Nanobody design against a DUF7718 domain-containing protein

The target is a DUF7718 domain-containing protein from Natrialbaceae.

Target sequence: MKRSFELSEYAGRPYHLVIRGEPDLTDPDEFAVTVYYNDPERGSSIPVARIDTDHGQSHLDKLFLEDAPKEWMDIDLWDAVDYLIDHHPEYARKHRDLTER

Starting nanobody (VHH) sequence: QVQLVESGGGLAKPGGSLRLSCVATGTIYSIYLMGWYRQAPGKDRELVAEIIIGGVKNYADSVKGRFTISRDDAKNAVYLQMSDLKSEDTAVYYCNIIFREVVGGTTRNYEYWGQGTRVTVSS

The predicted pose of the binder on its target:
């Protein structure tokens, strides 16, 4: 099951949140929550951060950093949603500082 | 133990307005997602609008610009302001929530649905 939301813009760039959970979004066995933006020049979606259950435990990937280690978390889907909404302005800012200068 | 009370449906003319309300009562720690779905006769239930914790909203394309969702966390309520109503908006509208309950140190999430409120848009 999948849901998508528009987050607030950062520096004129709209960010999006996509939520995936199986079998559903209430208390899923497996989930992924991704913050991304669309790059119209590349025609592609660029992920900035993700929390997912791959590899048997929830973890945060800071995809705006090169080679960042996984940050292991004890977090369910909806706490992961709240976490990424709260932190996305920081992640968007850091990503822009690293790539668009 | 959790109940959803929907109100505000009824009859409207094309171009008119209605405001739907849904209030959740019971033992609720927090509400993560609140939304409105609708089902017209002979059609599948479809998402109309939803709002998650933090105030982030999503709308079906068919209602974008005409409907506004909002939430009041102090009242555990969600509202749907419907404007510029059209005949294709005729349906039963259902409130939906995903919420957290904490019992004895155990955290669980639940999904609840309202009984529905009818909206009819006709000349």
């Amino acid at each position: 099951m999948k849901r998508s939301f528009e987050l607030s813009e950062y520096a004129g760039r709209p960010y999006h949140l996509v939520i995936r959970g199986e079998p559903d979004l209430t208390d899923p066995d497996e989930f992924a929550v991704t913050v991304y933006y669309n790059d119209p020049e590349r025609g592609s979606s660029i992920p900035v951060a993700r929390i997912d259950t791959d590899h048997g435990q929830s973890h945060l990937d800071k995809l705006f950093l090169e080679d960042a280690p996984k940050e292991w978390m004890d977090i369910d889907l909806w706490d992961a949603v709240d976490y990424l909404i709260d932190h996305h302005p920081e992640y968007a800012r850091k990503h822009r500082d690293l790539t668009e200068r | 133990q959790v109940q959803l009370v929907e109100s505000g449906g009824g009859l409207a003319k094309p171009g008119g307005s209605l405001r739907l309300s849904c209030v959740a009562t019971g033992t609720i720690y927090s509400i993560y997602l609140m939304g409105w779905y609708r089902q017209a006769p002979g059609k599948d239930r479809e998402l109309v609008a939803e709002i998650i914790i933090g105030g982030v909203k999503n709308y079906a394309d068919s209602v974008k610009g005409r409907f506004t969702i909002s939430r009041d966390d102090a009242k555990n309520a969600v509202y749907l302001q419907m404007s510029d109503l059209k005949s294709e908006d005729t349906a039963v509208y259902y409130c939906n929530i995903i919420f957290r309950e904490v019992v004895g140190g155990t955290t669980r999430n639940y999904e609840y649905w309202g009984q529905g409120t009818r909206v009819t848009v006709s000349s």

All structures and binding outcomes described here come from a structure prediction model, and none has been measured.

Round 1 makes I98H in the binder's CDR3, which underperforms the starting design in silico. Isoleucine rests against target L25 and W78, whereas histidine gives up both for a hydrogen bond to target T26. Binder Y32, I52 and N109 also lose interactions. A polar bond appears to be poor compensation for hydrophobic packing here, and the starting design remains the running best.

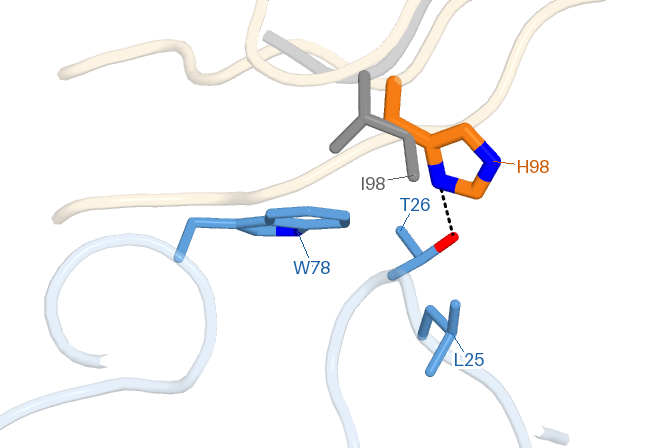
Binder mutation I98H, with the old side chain in gray, the new one in orange, and target L25, T26 and W78 in blue. The close-ups each come from a single predicted structure, whose polar contacts are dashed; the text goes by what most predictions agree on, which may be fewer bonds.

Round 2 tries I52V in CDR2, and predicted binding is about the same. Isoleucine reaches target F5, W78 and I85, while valine, one carbon shorter, keeps only F5. The missing contacts apparently matter little in this design, but with nothing gained, I52 stays.

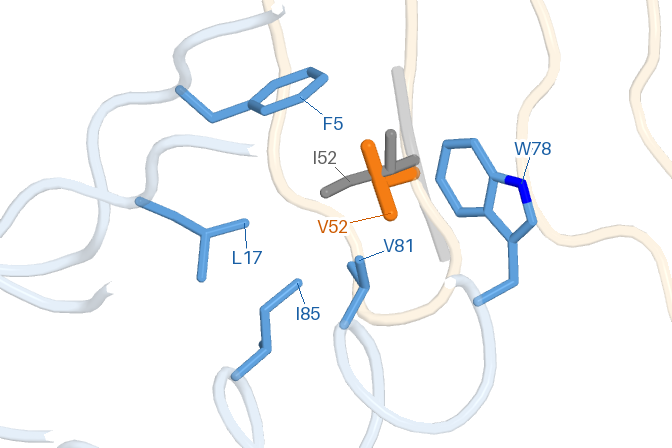
Binder I52V beside target F5, L17, W78, V81 and I85.

Round 3 combines L33S+I52V+K57R+I98Y, for a large predicted loss. In the running best, binder L33, I52 and I98 all lie against target W78, and binder K57 only grazes target F5 and E6. The model cannot place the mutant reliably, so there are no new contacts to compare. Disturbing the hydrophobic cover of the tryptophan from several sides is a plausible cause, though no single mutation can be blamed.

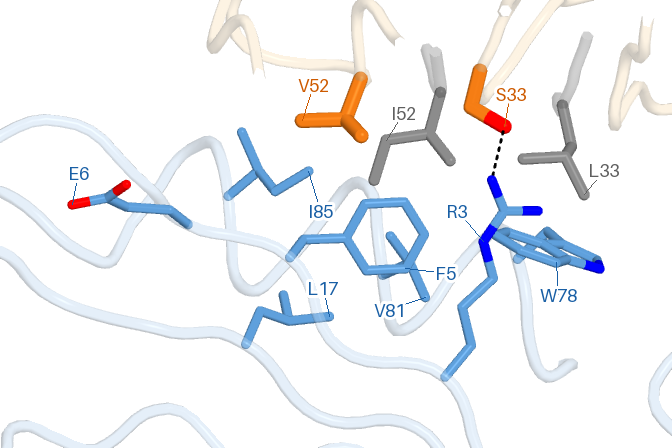
Binder I52V and L33S, with target residues including R3, F5, W78 and I85.

Round 4 makes E50Y in CDR2, which is computed to be unfavorable. Glutamate forms a salt bridge with target R3 and touches target F5. Tyrosine lies against both but has no charge to pair with the arginine, and binder N58 also loses its contact with target F5. This suggests that the charge pair is worth more than added aromatic surface.

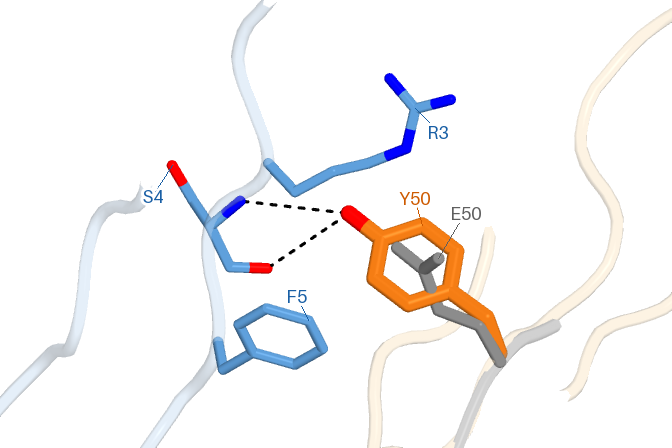
Binder E50Y next to target R3, S4 and F5.

In round 5, Y32D in CDR1 leaves the prediction essentially unchanged. Aspartate still touches target W78 but lacks the tyrosine's hydrogen bond to target D79. Elsewhere, binder I53 picks up target V81, and binder N109 loses its backbone hydrogen bond to target D27. The bond to D79 seems dispensable, and the mutation is not kept.

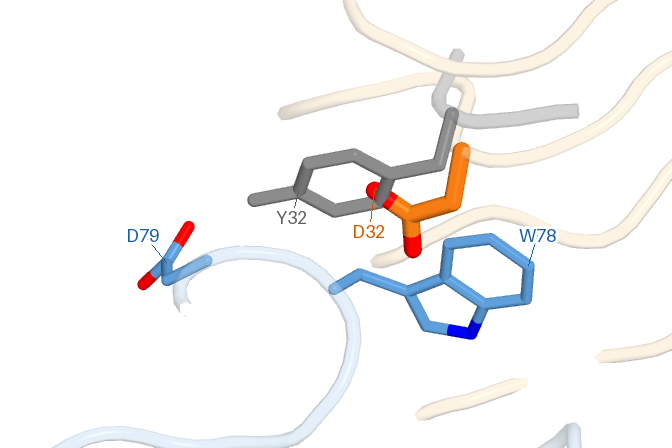
Binder Y32D with target W78 and D79.

Round 6 tests R100H in CDR3, which is expected to hurt binding. Arginine makes salt bridges with target D76 and D79, while histidine holds no lasting contact with the target. Being shorter and mostly uncharged at neutral pH, it is probably a poor partner for this acidic patch.

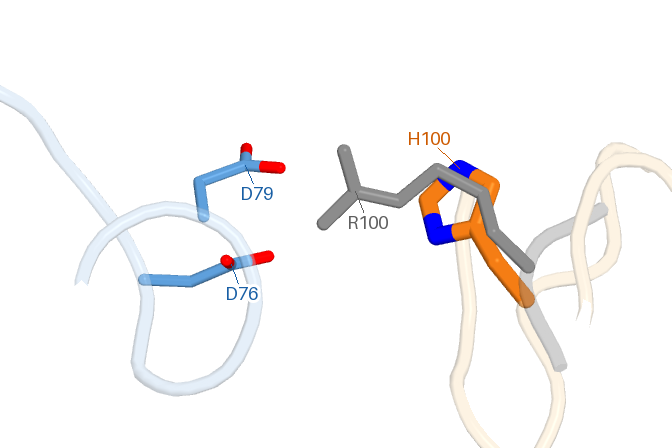
Binder R100H with target D76 and D79.

Round 7 makes E50R, and by the model the nanobody is far less likely to bind. The glutamate that pairs with target R3 and touches target F5 becomes a positive residue, and no dependable binding arrangement emerges. Repulsion from R3 is the likely reason, and it would explain why reversing the charge costs more than removing it in round 4.

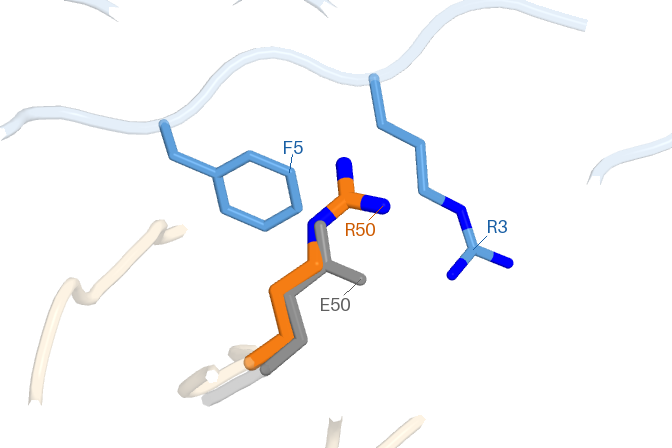
Binder E50R with target R3 and F5.

Round 8 introduces L33F+I53M+N58D+R100S, a predicted loss. The original residues contact target W78, D82, F5 and the D76/D79 pair, respectively. The mutant docks differently: binder F33 lies against target K94, D97 and L98, binder D58 forms a salt bridge with target R93, and binder S100 hydrogen-bonds to target R101. Binder M53 has no stable partner. Replacing several anchors together may leave too little to hold the original site, and the starting design is still the running best.

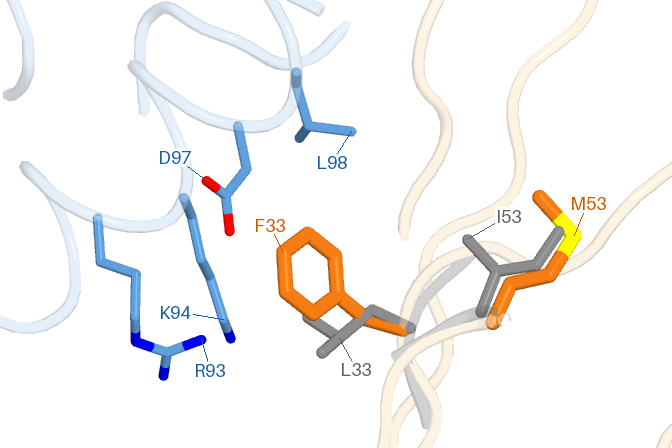
Binder L33F and I53M, with the old binder overlaid on the new pose, near target R93, K94, D97 and L98.

In round 9, I52F+V56W+I98Y+R100K underperforms by a wide margin in silico. Beforehand, the three aliphatic residues together cover target F5, L7, L25, W78 and I85, and the arginine pairs with target D76 and D79. Afterward, the model finds no convincing placement for the binder. Three large aromatic side chains may overcrowd the interface, but their effects cannot be separated from each other or from that of the lysine.

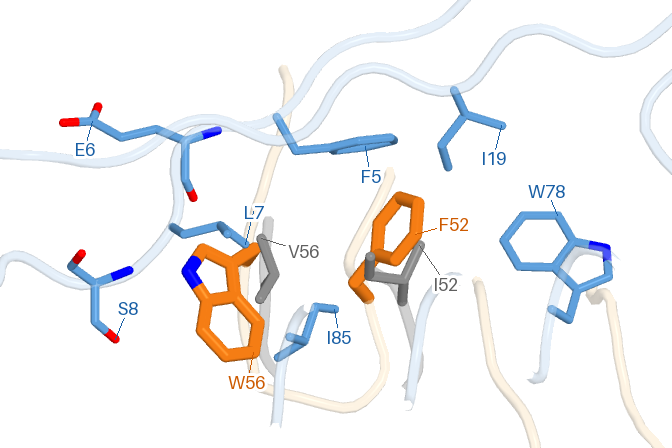
Binder I52F and V56W among target residues including F5, L7, I19, W78 and I85.

Round 10 makes Y110W in CDR3, which is computed to be neutral. Either ring only brushes target T26, so the larger one appears to add no useful surface. Binder I52 loses contact with target W78, again without evident cost, and Y110 is retained.

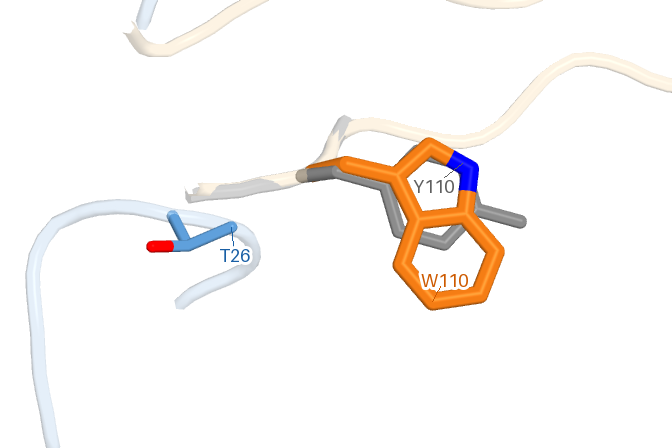
Binder Y110W near target T26.

Round 11 tries N58Y+R108M+N109F+E111Q, and the set is expected to hurt. Binder position 58 stays on target F5, and position 108 loses a faint contact with target D27. Binder N109 hydrogen-bonds to the target's T26 backbone, D27 and D76, whereas phenylalanine lies against those residues and target W78 without such bonds. Binder Q111 adds a hydrogen bond to target T26, but binder R100 loses its salt bridge with target D76, and binder E50 comes off target F5. The polar contacts lost around D76 may outweigh the new packing, although the round isolates none of the four mutations.

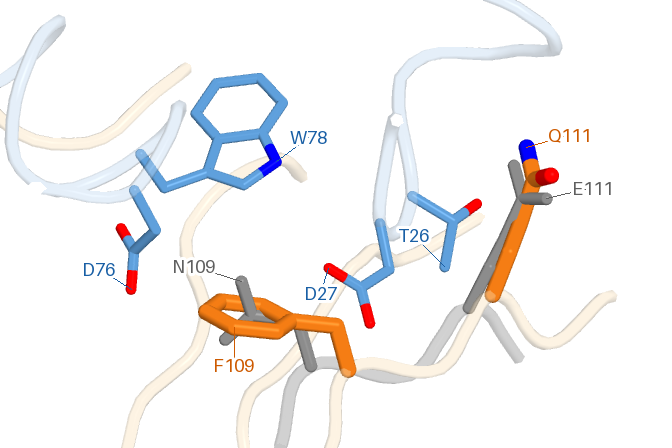
Binder N109F and E111Q with target T26, D27, D76 and W78.

Round 12 makes S30R in CDR1, a predicted gain. Serine has no lasting contact with the target, while arginine just reaches target D79 and D82. Direct contact is slight, so the benefit may come from putting a positive charge near the acidic side of this helix. S30R is carried forward in the new running best.

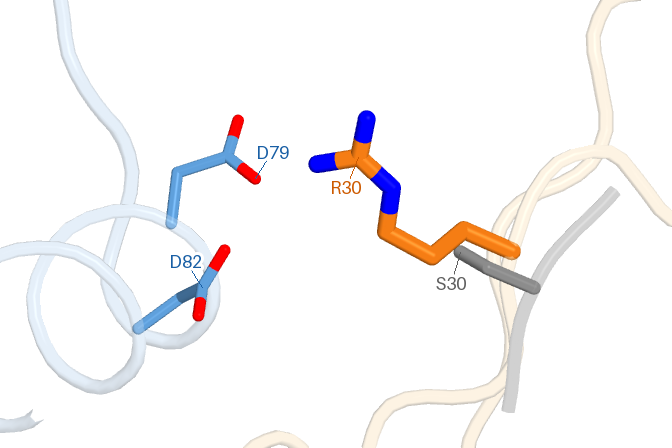
Binder S30R near target D79 and D82.

Round 13 adds I52L, with no appreciable change in predicted binding. In the current running best, isoleucine touches target F5 and I85. Leucine, the same size but branched farther from the backbone, touches target F5, W78 and V81, while binder I53 slips off target D82. This looks like an even exchange, and the mutation is not adopted in this round.

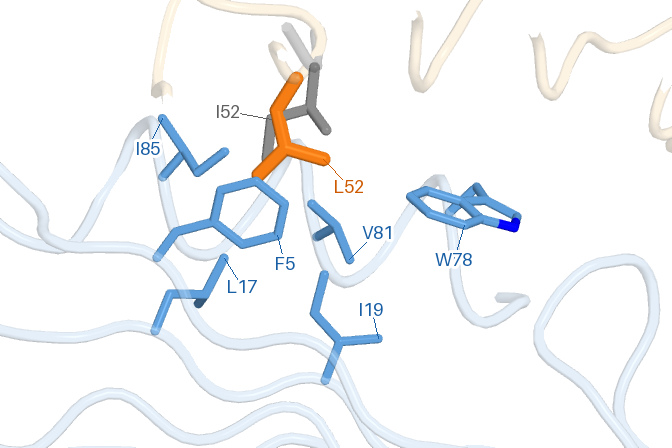
Binder I52L with target F5, L17, I19, W78, V81 and I85.

Round 14 applies Y32F+I52L+N58A+N109Y, which outperforms the running best in silico. Binder F32 keeps target W78 and drops the hydrogen bond to target D79, and binder A58 still touches target F5. Position 52 expands from target F5 and I85 to take in I19, W78 and V81 as well. Binder Y109 gives up the asparagine's contact with target D27 and its bond to the T26 backbone, but lays its ring against target T26, D76 and W78. Unlike the phenylalanine of round 11, it also preserves a hydrogen bond to D76.

Elsewhere, binder L33 gains target F5 and binder I53 loses target D82. Fuller burial of the target's hydrophobic patch plausibly explains the gain, but the credit belongs to the set, particularly as I52L alone is neutral. All four mutations join the running best.

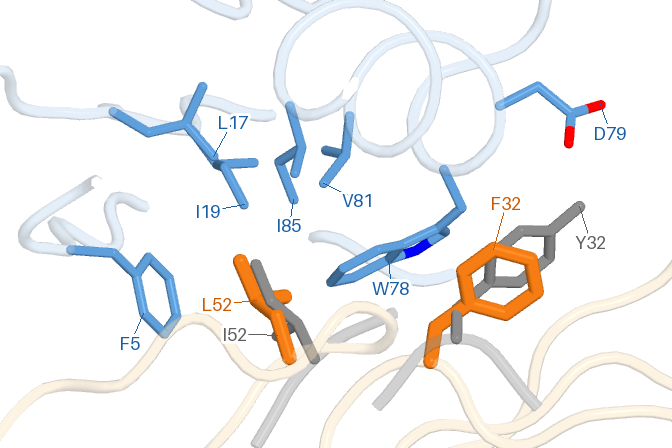
Binder I52L and Y32F with target residues including F5, I19, W78, D79, V81 and I85.

Round 15 makes G55N in CDR2, which is computed to be favorable. Neither residue holds a contact with the target, so there is no direct explanation. The differences lie elsewhere: binder I53 regains target D82, binder I98 settles against target L25, and K64 in the binder's framework forms a salt bridge with target E6. Asparagine may steady the loop, since it is less flexible than glycine yet suits many of the same turns. G55N is carried forward.

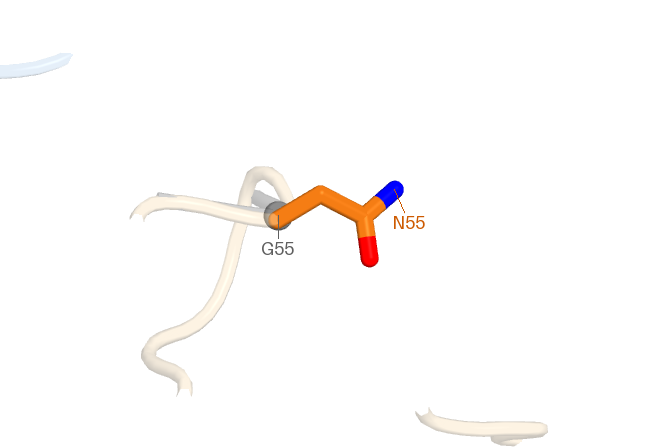
Binder G55N, with no target residue near enough to be drawn.

With L52Y in round 16, the nanobody is less likely to bind, by the model. Leucine here spans target F5 and I19 on the strands and W78 and V81 on the helix. Tyrosine touches only the helix, lying against target W78, V81 and I85 and hydrogen-bonding to D82. Binder I53 loses target D82, and binder R100 loses its salt bridge with target D76. A site that accepts valine, isoleucine and leucine seems less suited to a long ring with a polar tip, and L52 stays.

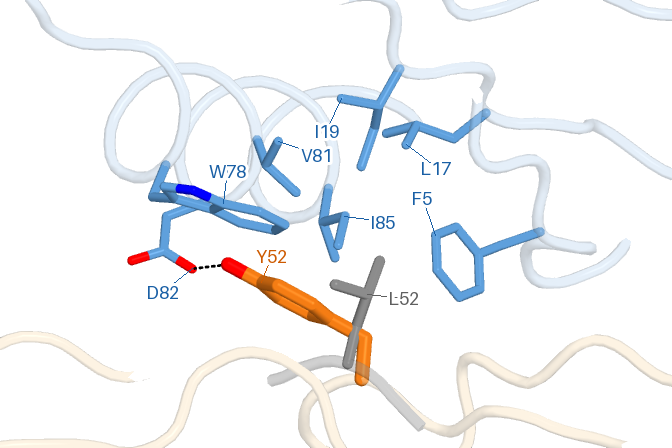
Binder L52Y with target residues including F5, I19, W78, V81, D82 and I85.

Round 17 tests F32L+A58N+Y109D+Y110F and yields a predicted loss. Binder L32 keeps target W78, binder N58 adds a hydrogen bond to the backbone of target S4, and position 110 still only skims target T26. Binder D109 forms hydrogen bonds with target D27 and W78, but abandons target D76 and brings its negative charge close to that of D27. Binder R100 loses its salt bridge with target D79, binder L52 loses target I19, and binder I53 shifts from target D82 to V81. The missing ring and the like charges at position 109 are reasonable suspects, though the other mutations may contribute. None is kept.

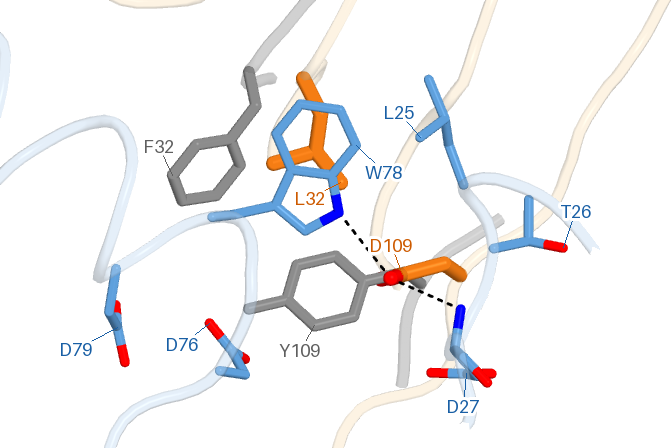
Binder Y109D and F32L with target L25, T26, D27, D76, W78 and D79.

Round 18 makes V56I in CDR2, which comes out level with the running best in silico. Both side chains lie against target F5, L7 and I85. Binder I53 gains target I85, while target E6 loses its backbone hydrogen bond with binder K57 and its salt bridge with binder K64. The extra carbon seems to fit without net benefit, so V56 remains.

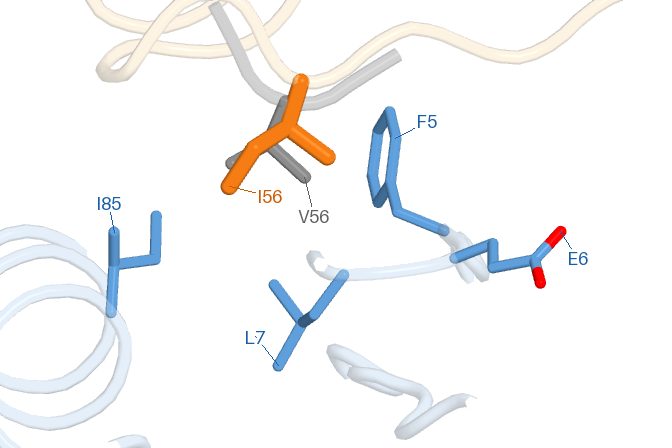
Binder V56I beside target F5, E6, L7 and I85.

Round 19 tries Y109G, which is computed to be unfavorable. The tyrosine's packing against target T26, D76 and W78 and its hydrogen bond to D76 give way to a backbone hydrogen bond with target D27. Binder L33 and L52 both come off target W78, and L52 also loses target I19. New contacts from binder R30 to target D79 and from binder F32 to target I19 and V81 do not make up the difference. As a single mutation, this supports a role for the tyrosine itself, perhaps in organizing the packing around the tryptophan.

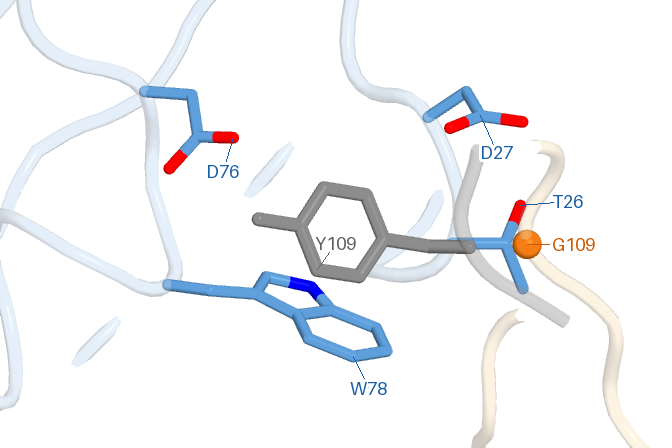
Binder Y109G with target T26, D27, D76 and W78.

The best design overall is the one from round 15, carrying S30R+Y32F+I52L+G55N+N58A+N109Y. It far outperforms the starting nanobody in silico, and its interface is predicted with confidence.

Final sequence: QVQLVESGGGLAKPGGSLRLSCVATGTIYRIFLMGWYRQAPGKDRELVAEILIGNVKAYADSVKGRFTISRDDAKNAVYLQMSDLKSEDTAVYYCNIIFREVVGGTTRYYEYWGQGTRVTVSS

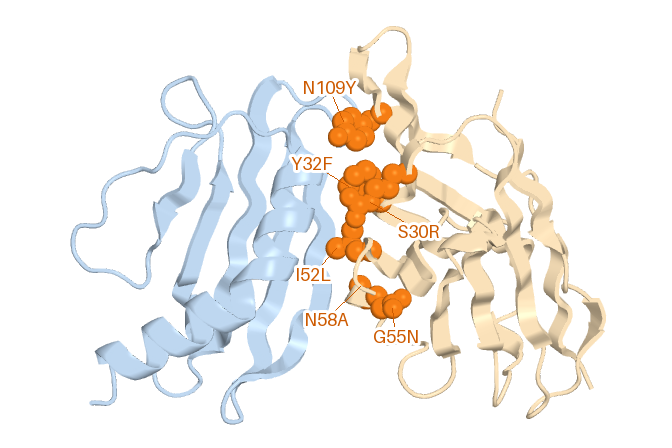
The whole final complex, with the target in pale blue, the binder in pale orange and the side chains that differ from the start as orange spheres.

The predictions favor a binder that covers the hydrophobic patch around target F5 and W78 with moderately sized nonpolar side chains. Binder L33 and L52 touch both residues, V56 covers target F5, L7 and I85, and I98 covers target L25 and W78. At binder position 109 they favor tyrosine, which combines packing against target W78 with a hydrogen bond to target D76. Binder positions 32 and 110 appear more tolerant, and asparagine is preferred to glycine at 55 despite making no direct contact.

Around that patch, the predictions favor complementary charges: glutamate at binder position 50 for target R3, arginine at 100 for target D76 and D79, and arginine at 30, which forms a salt bridge with target D82 in the final model. They argue against removing or, above all, reversing the charge at binder position 50, and against histidine at 98 or 100, tyrosine at 52 and glycine at 109. They also disfavor replacing several of the central aliphatic residues at once with bulky or polar ones.